# Reading a helical binder on a walnut glycosyltransferase

## The starting design and how it sits

The target is a UDP-glycosyltransferase 89B1-like protein from walnut (Juglans regia), possibly one domain of it. Enzymes of this family transfer sugars from UDP-sugar donors to other molecules.

Target sequence: MANITNPATKTNSVFQANKKEDKLAIERQLSWLDARPDNSVVYVCFGSRAVLTQRQMDVLTAALEQSGVQFVLCVRVLRKDEQQQANADHGVIPDGFEDHMEGRGFVIRGWAPQVTILSHQAVGVFVTHCGWNSVLEGITAGVVMLTWPMGADQYWNAKLLVDELGVAIRACEGTHSIPKSDELARLLAISVDETRPERLLARELSAAAVSAVNGGSSYTNLDEFIKQLGDLGK

The binder is an 86-residue minibinder built from helices.

Starting binder sequence: MSDESSRSKRRDKVILEIILHLVMRRLFRKFEEDEDIDEETKEKIIKILEKAIDFIDERAKNPEHKDFFEELKDEFKGMLEAVKEQ

Structures and outcomes alike are computed, not measured: the effect of each mutation is inferred from how a structure prediction model rates the interface.

Helix 1 of the binder provides most of the contacts. Its I15, I18, I19, L20 and V23 lie against target residues including L165, I139, A208, A209, V213 and F225, while H21 and R25 hydrogen-bond to the target's W132 and N133. Helix 2 adds K44, which pairs with the target's D223, and I48, which meets L222, F225 and I226. H65 and F68 touch the target's tryptophans, W156 and W132.

Each candidate below changes the parent sequence, meaning the best design so far. Try to answer each question before reading on.

## The buried face of helix 1

The first candidate carries two mutations, I to A at position 19 and A to G at position 52. Binder I19 packs against the target's A208 and A209; A52, on helix 2, only comes near L229. Relative to the parent sequence, would this pair be expected to raise or lower binding to the target?

Result: Lower it, most likely. The parent sequence stays. A19 now meets A212 instead, and G52 has no steady contact. Alanine is much smaller than isoleucine, which probably leaves this greasy surface less well filled, though the two mutations are not separated.

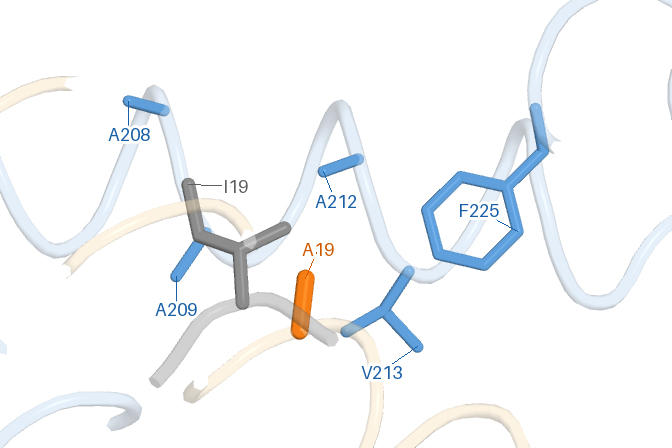
Close-up of I19A, with the old side chain gray, the new one orange and target residues A208, A209, A212, V213 and F225 blue. The close-ups each come from a single predicted structure, whose polar contacts are dashed; the description keeps to bonds found in a majority of the models.

The next candidate combines I to R at position 18 with V to K at position 23. Binder I18 packs on the target's W132, I139 and L165, and V23 on A212, V213 and F225. Classify the predicted effect of the pair on binding as increased, decreased or unchanged.

Result: Decreased, by a large margin. The parent sequence stays. The model no longer settles on a reliable placement, so new contacts cannot be read. Putting two positive charges among mostly greasy residues is a likely cause, but the share of each is unknown.

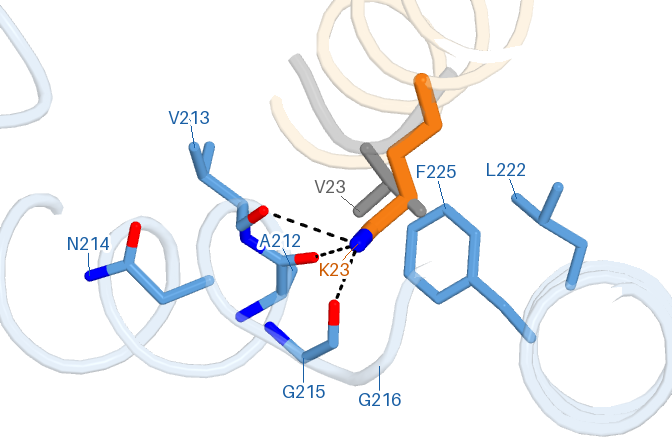
Close-up of V23K, with target residues A212, V213, N214, G215, G216, L222 and F225.

## Helix 2, the far side of helix 1, and the loop

Here the mutation is K to L at position 51, on helix 2, where the lysine lies along the target's I226 and L229. Classify its predicted effect on interface affinity: enhancing, neutral or detrimental?

Result: Neutral. The parent sequence is kept. L51 touches the same two residues. The lysine's long carbon chain may already cover them about as well as leucine does.

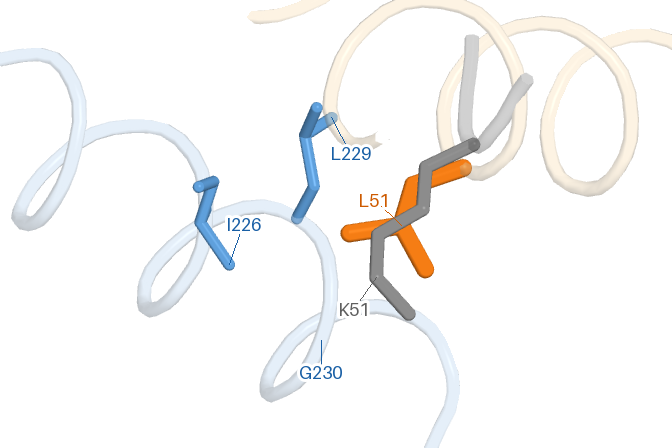
Close-up of K51L, with target residues I226, L229 and G230.

Next comes E to S at position 17, on helix 1, where the glutamate has no steady contact with the target. Is this variant predicted to be better, worse or the same as the parent sequence for binding?

Result: Better, and it becomes the new parent sequence. S17 touches nothing on the target either. Elsewhere, the backbone of binder R11 gains a hydrogen bond to the target's E164, and H65 moves from W156 to L160. Direct contacts at position 17 do not explain the gain.

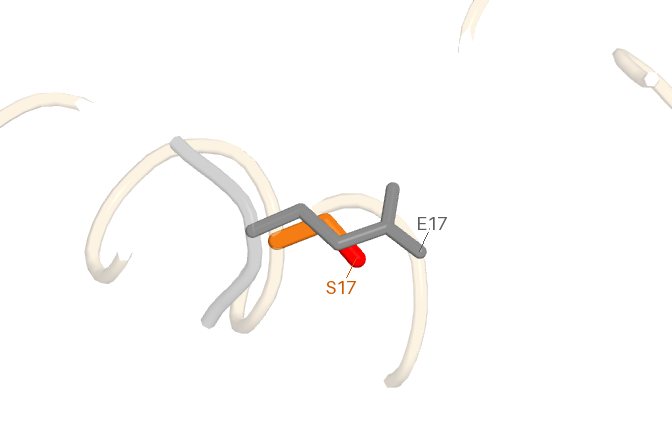
Close-up of E17S, where no target residue is close enough to be drawn.

This candidate has H to N at position 65, in the loop before helix 3. In the parent sequence, H65 packs on the target's L160 and E164 and hydrogen-bonds to E164. Does the mutation help or hurt predicted binding?

Result: It hurts. The parent sequence stays. N65 still reaches L160 but loses E164, and nearby R11 and V14 lose their contacts with E164 too. Asparagine is smaller than histidine, which may be why the acid is no longer held.

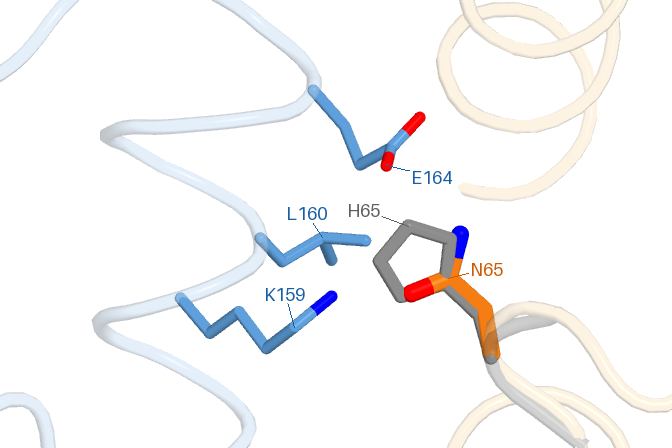
Close-up of H65N, with target residues K159, L160 and E164.

## Along helix 1, end to end

Two mutations arrive together: R to N at position 7 and L to V at position 20. Binder R7 sits only at the edge of the target's E164, while L20 packs on L229. In the computational model, does the pair tighten or loosen the complex?

Result: It loosens the complex, by a large margin. The parent sequence stays. V20 still meets L229, but N7 has no steady contact, R11's backbone bond to E164 is gone, and K44 and I48 each lose a contact on helix 2. Valine's smaller side chain may fill the site less well, yet the pair leaves the blame undivided.

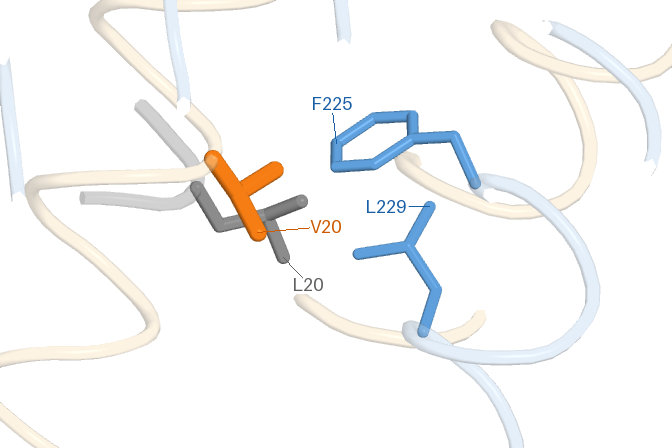
Close-up of L20V, with target residues F225 and L229.

Now V to I at position 14 is paired with R to K at position 26. Binder V14 packs on the target's L160, E164 and L165, and R26 on V213 and S217. Relative to the parent sequence, would the pair be expected to raise or lower binding?

Result: Raise it, most likely, and the pair is carried forward. I14 keeps L160 and E164 but not L165, K26 keeps both of its neighbors, and R11's backbone bond to E164 disappears. No contact is gained, so the contacts do not explain the improvement, nor show which mutation matters.

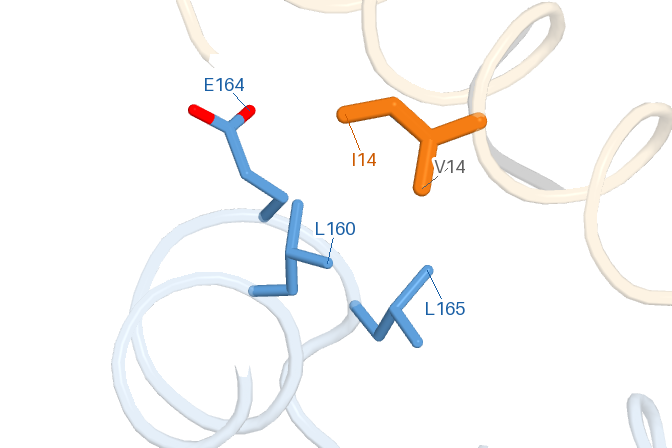
Close-up of V14I, with target residues L160, E164 and L165.

Position 23 returns, this time alone, with V to Y. Binder V23 packs on the target's A212, V213, G216 and F225. Classify the predicted effect on binding as increased, decreased or unchanged.

Result: Increased, and Y23 joins the parent sequence. It gives up V213 but reaches G215 while keeping A212, G216 and F225. The gain comes despite the loss of K30's hydrogen bond to the backbone of S217. A larger, aromatic side chain probably covers this surface of small residues and F225 more fully.

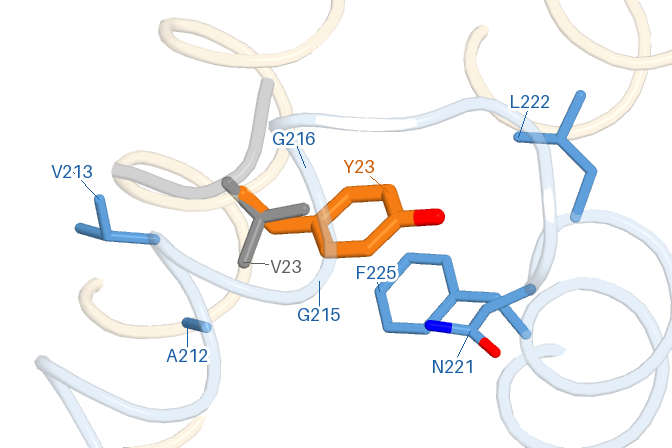
Close-up of V23Y, with target residues A212, V213, G215, G216, N221, L222 and F225.

The following candidate joins L to F at position 22 with E to Q at position 64. Binder L22 packs on the target's L136, A209 and V213; E64, in the loop, forms a salt bridge with K159 but also lies near the like-charged E164. Classify the predicted effect on interface affinity: enhancing, neutral or detrimental?

Result: Detrimental. The parent sequence stays. F22 keeps its neighbors and adds I139, while Q64 has lost the salt bridge. Losing that charge pair is a plausible cost, but the bulkier ring may contribute as well.

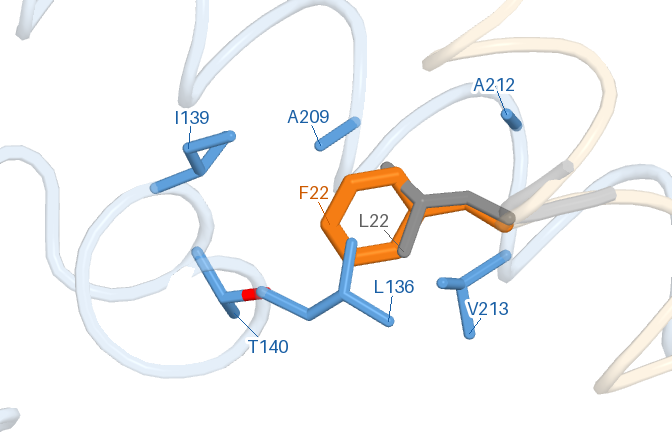
Close-up of L22F, with target residues L136, I139, T140, A209, A212 and V213.

Here L becomes K at position 27, near the end of helix 1. Binder L27 packs on the target's Y219 and L222, and its backbone hydrogen-bonds to the backbone of G216. Is this variant predicted to be better, worse or the same as the parent sequence?

Result: Far worse. The parent sequence stays. K27 has no steady contact, and the backbone bond is lost, although neighboring K26 gains a hydrogen bond to N214. A charged side chain is probably a poor substitute for a greasy one beside Y219 and L222.

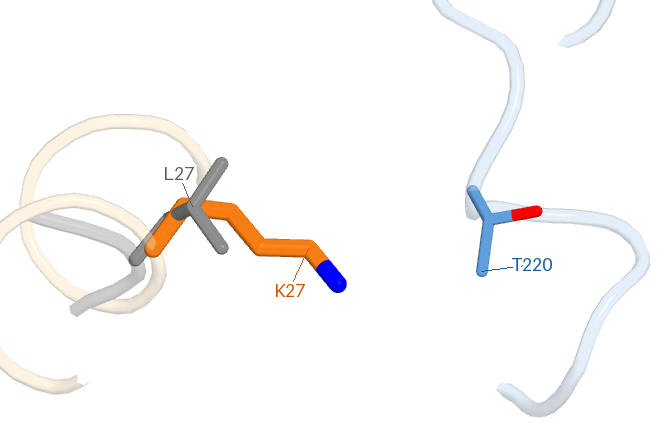
Close-up of L27K, with the old binder laid onto the new pose and target residue T220.

## Edges of the interface and its greasy center

The mutation is K to I at position 13, on helix 1, where the lysine only grazes the target's L232. Does it help or hurt predicted binding?

Result: Neither. The parent sequence is kept. I13 has no steady contact, and I18 and L20 each lose one neighbor. With so little contact at the start, there is probably little here to lose.

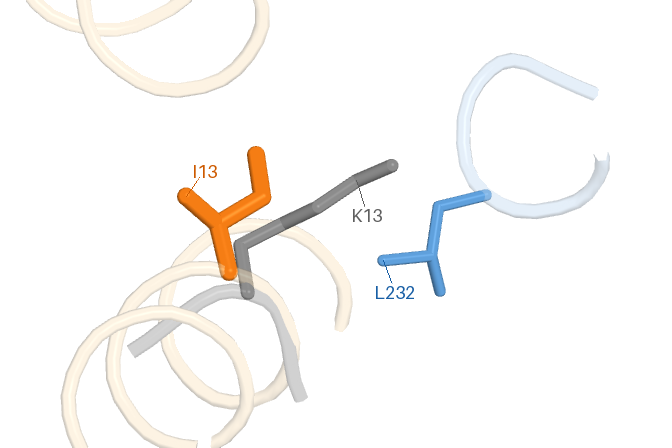
Close-up of K13I, with target residue L232.

On helix 2, T becomes E at position 41, where the threonine packs on the target's Y219. In the computational model, does the change tighten or loosen the complex?

Result: It loosens the complex, by a large margin. The parent sequence stays. E41 still touches Y219, while L22 and Y23 on helix 1 lose contacts with A209, V213 and A212. The added negative charge may suit this spot poorly, but the contacts do not account for so large a drop.

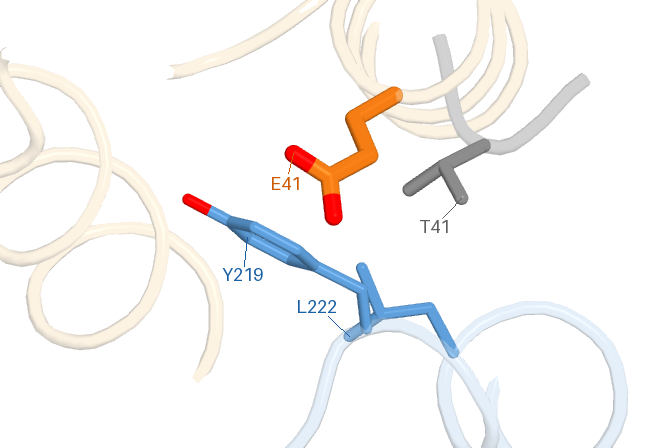
Close-up of T41E, with target residues Y219 and L222.

Position 20 is tested alone, with L to R. Binder L20 packs on the target's F225 and L229. Relative to the parent sequence, would this be expected to raise or lower binding?

Result: Lower it, most likely, and by a large margin. The parent sequence stays. The model finds no dependable placement, so no new contacts can be described. A positive charge facing two greasy residues is the likely problem.

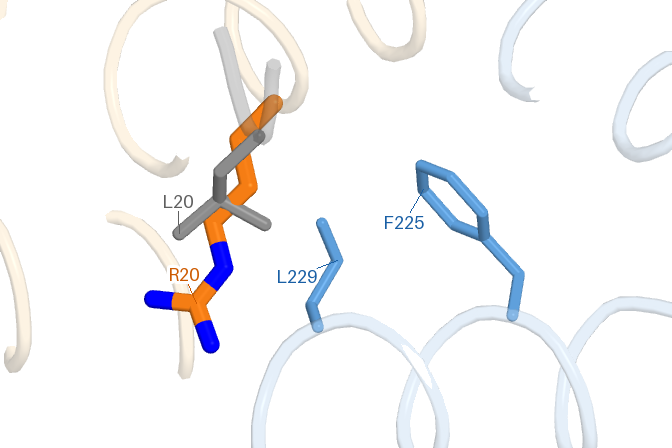
Close-up of L20R, with target residues F225 and L229.

At position 29, on helix 1, R becomes K; the arginine has no steady contact with the target. Classify the predicted effect on binding as increased, decreased or unchanged.

Result: Unchanged. The parent sequence is kept. K29 comes only marginally near the target's P7. The positive charge is retained at a site that contributes little contact.

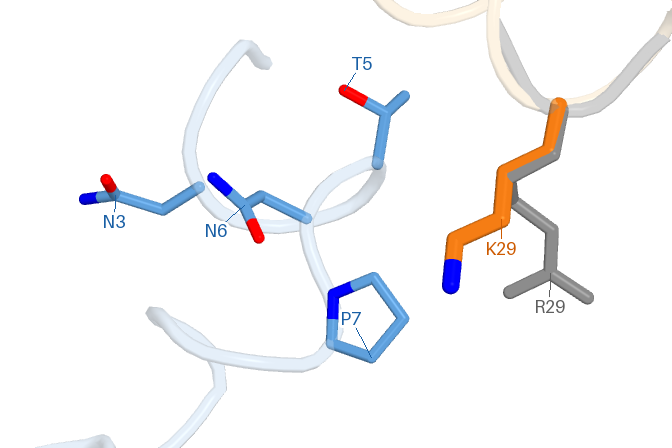
Close-up of R29K, with target residues N3, T5, N6 and P7.

On helix 2, F becomes L at position 55, where the phenylalanine packs on the target's L232. Classify the predicted effect on interface affinity: enhancing, neutral or detrimental?

Result: Neutral. The parent sequence is kept. L55 holds L232 and also touches L229. Either greasy side chain seems to suit this patch.

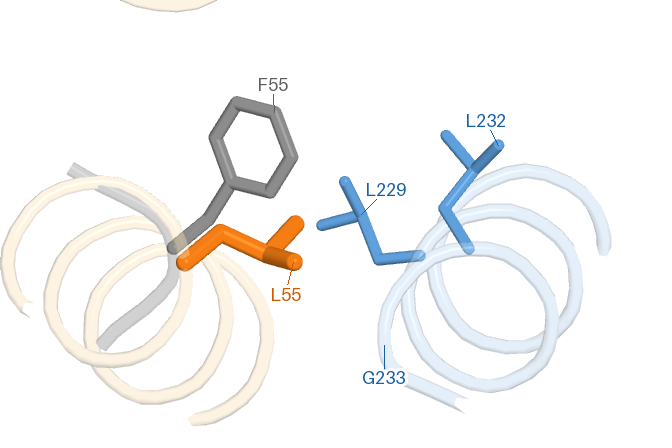
Close-up of F55L, with target residues L229, L232 and G233.

Position 26 now changes from K to H. Binder K26 packs on the target's V213, G216 and S217. Is this variant predicted to be better, worse or the same as the parent sequence?

Result: About the same. The parent sequence is kept. H26 keeps V213 and G216 but drops S217. R11's side chain gains hydrogen bonds to the backbone of E164 and L165, while I14 loses L165. These gains and losses may roughly cancel.

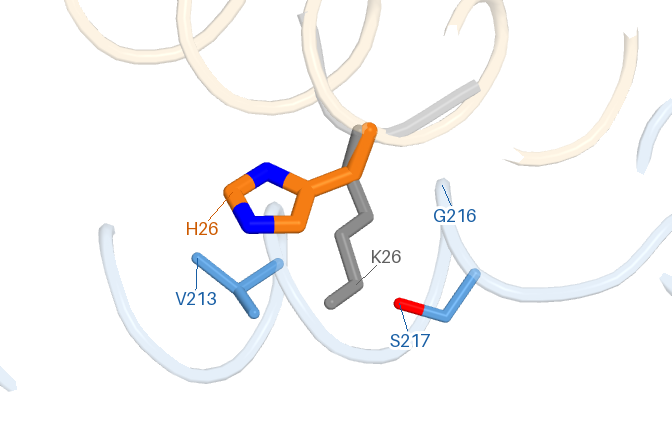
Close-up of K26H, with target residues V213, G216 and S217.

Position 29 is revisited, with R to T. As before, the arginine has no steady contact with the target. Does the mutation help or hurt predicted binding?

Result: Neither. The parent sequence is kept. T29 makes no steady contact either, so even removing the charge appears to matter little here.

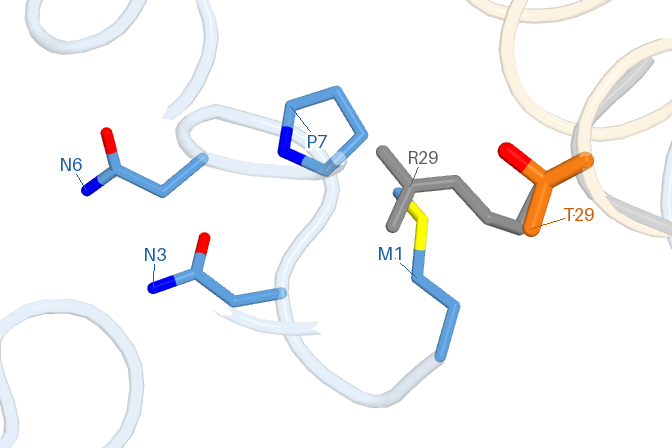
Close-up of R29T, with target residues M1, N3, N6 and P7.

The best design overall is therefore the parent sequence that carries V14I, E17S, V23Y and R26K. It is predicted to be far better than the starting design, with a confidently modelled interface. Whether it binds in reality is unknown.

Best binder sequence: MSDESSRSKRRDKIILSIILHLYMRKLFRKFEEDEDIDEETKEKIIKILEKAIDFIDERAKNPEHKDFFEELKDEFKGMLEAVKEQ

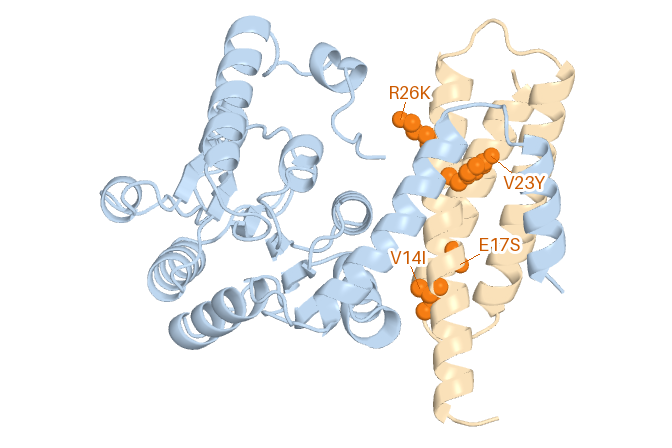
The whole final complex, with the target pale blue, the binder pale orange and the side chains that differ from the start shown as orange spheres.

## What this target wants from a binder

The predictions favor a greasy face on helix 1. Leucine suits position 20, against the target's F225 and L229: arginine there is strongly disfavored, and valine also fared badly, though alongside a second mutation. Leucine likewise suits position 27, beside Y219 and L222, where lysine is costly. Isoleucine looks preferable at 18 and 19, with less certainty because both were changed only in pairs. At position 23, tyrosine is favored over valine against A212, G215, G216 and F225.

Polar contacts matter at the edges. Histidine at 65 is favored for holding E164, and E64 is worth keeping for its salt bridge with K159, though its loss was tested only together with L22F. Glutamate at 41, beside Y219, is best avoided.

Other positions are forgiving. Lysine or leucine serves at 51, phenylalanine or leucine at 55, and lysine or histidine at 26; positions 13 and 29 tolerate change. Serine at 17 is favored over glutamate without a contact to explain it, and isoleucine at 14 arrived with lysine at 26, so their benefit remains shared. Above all, the predictions favor keeping charge out of the greasy center and placing it where the target offers an opposite charge.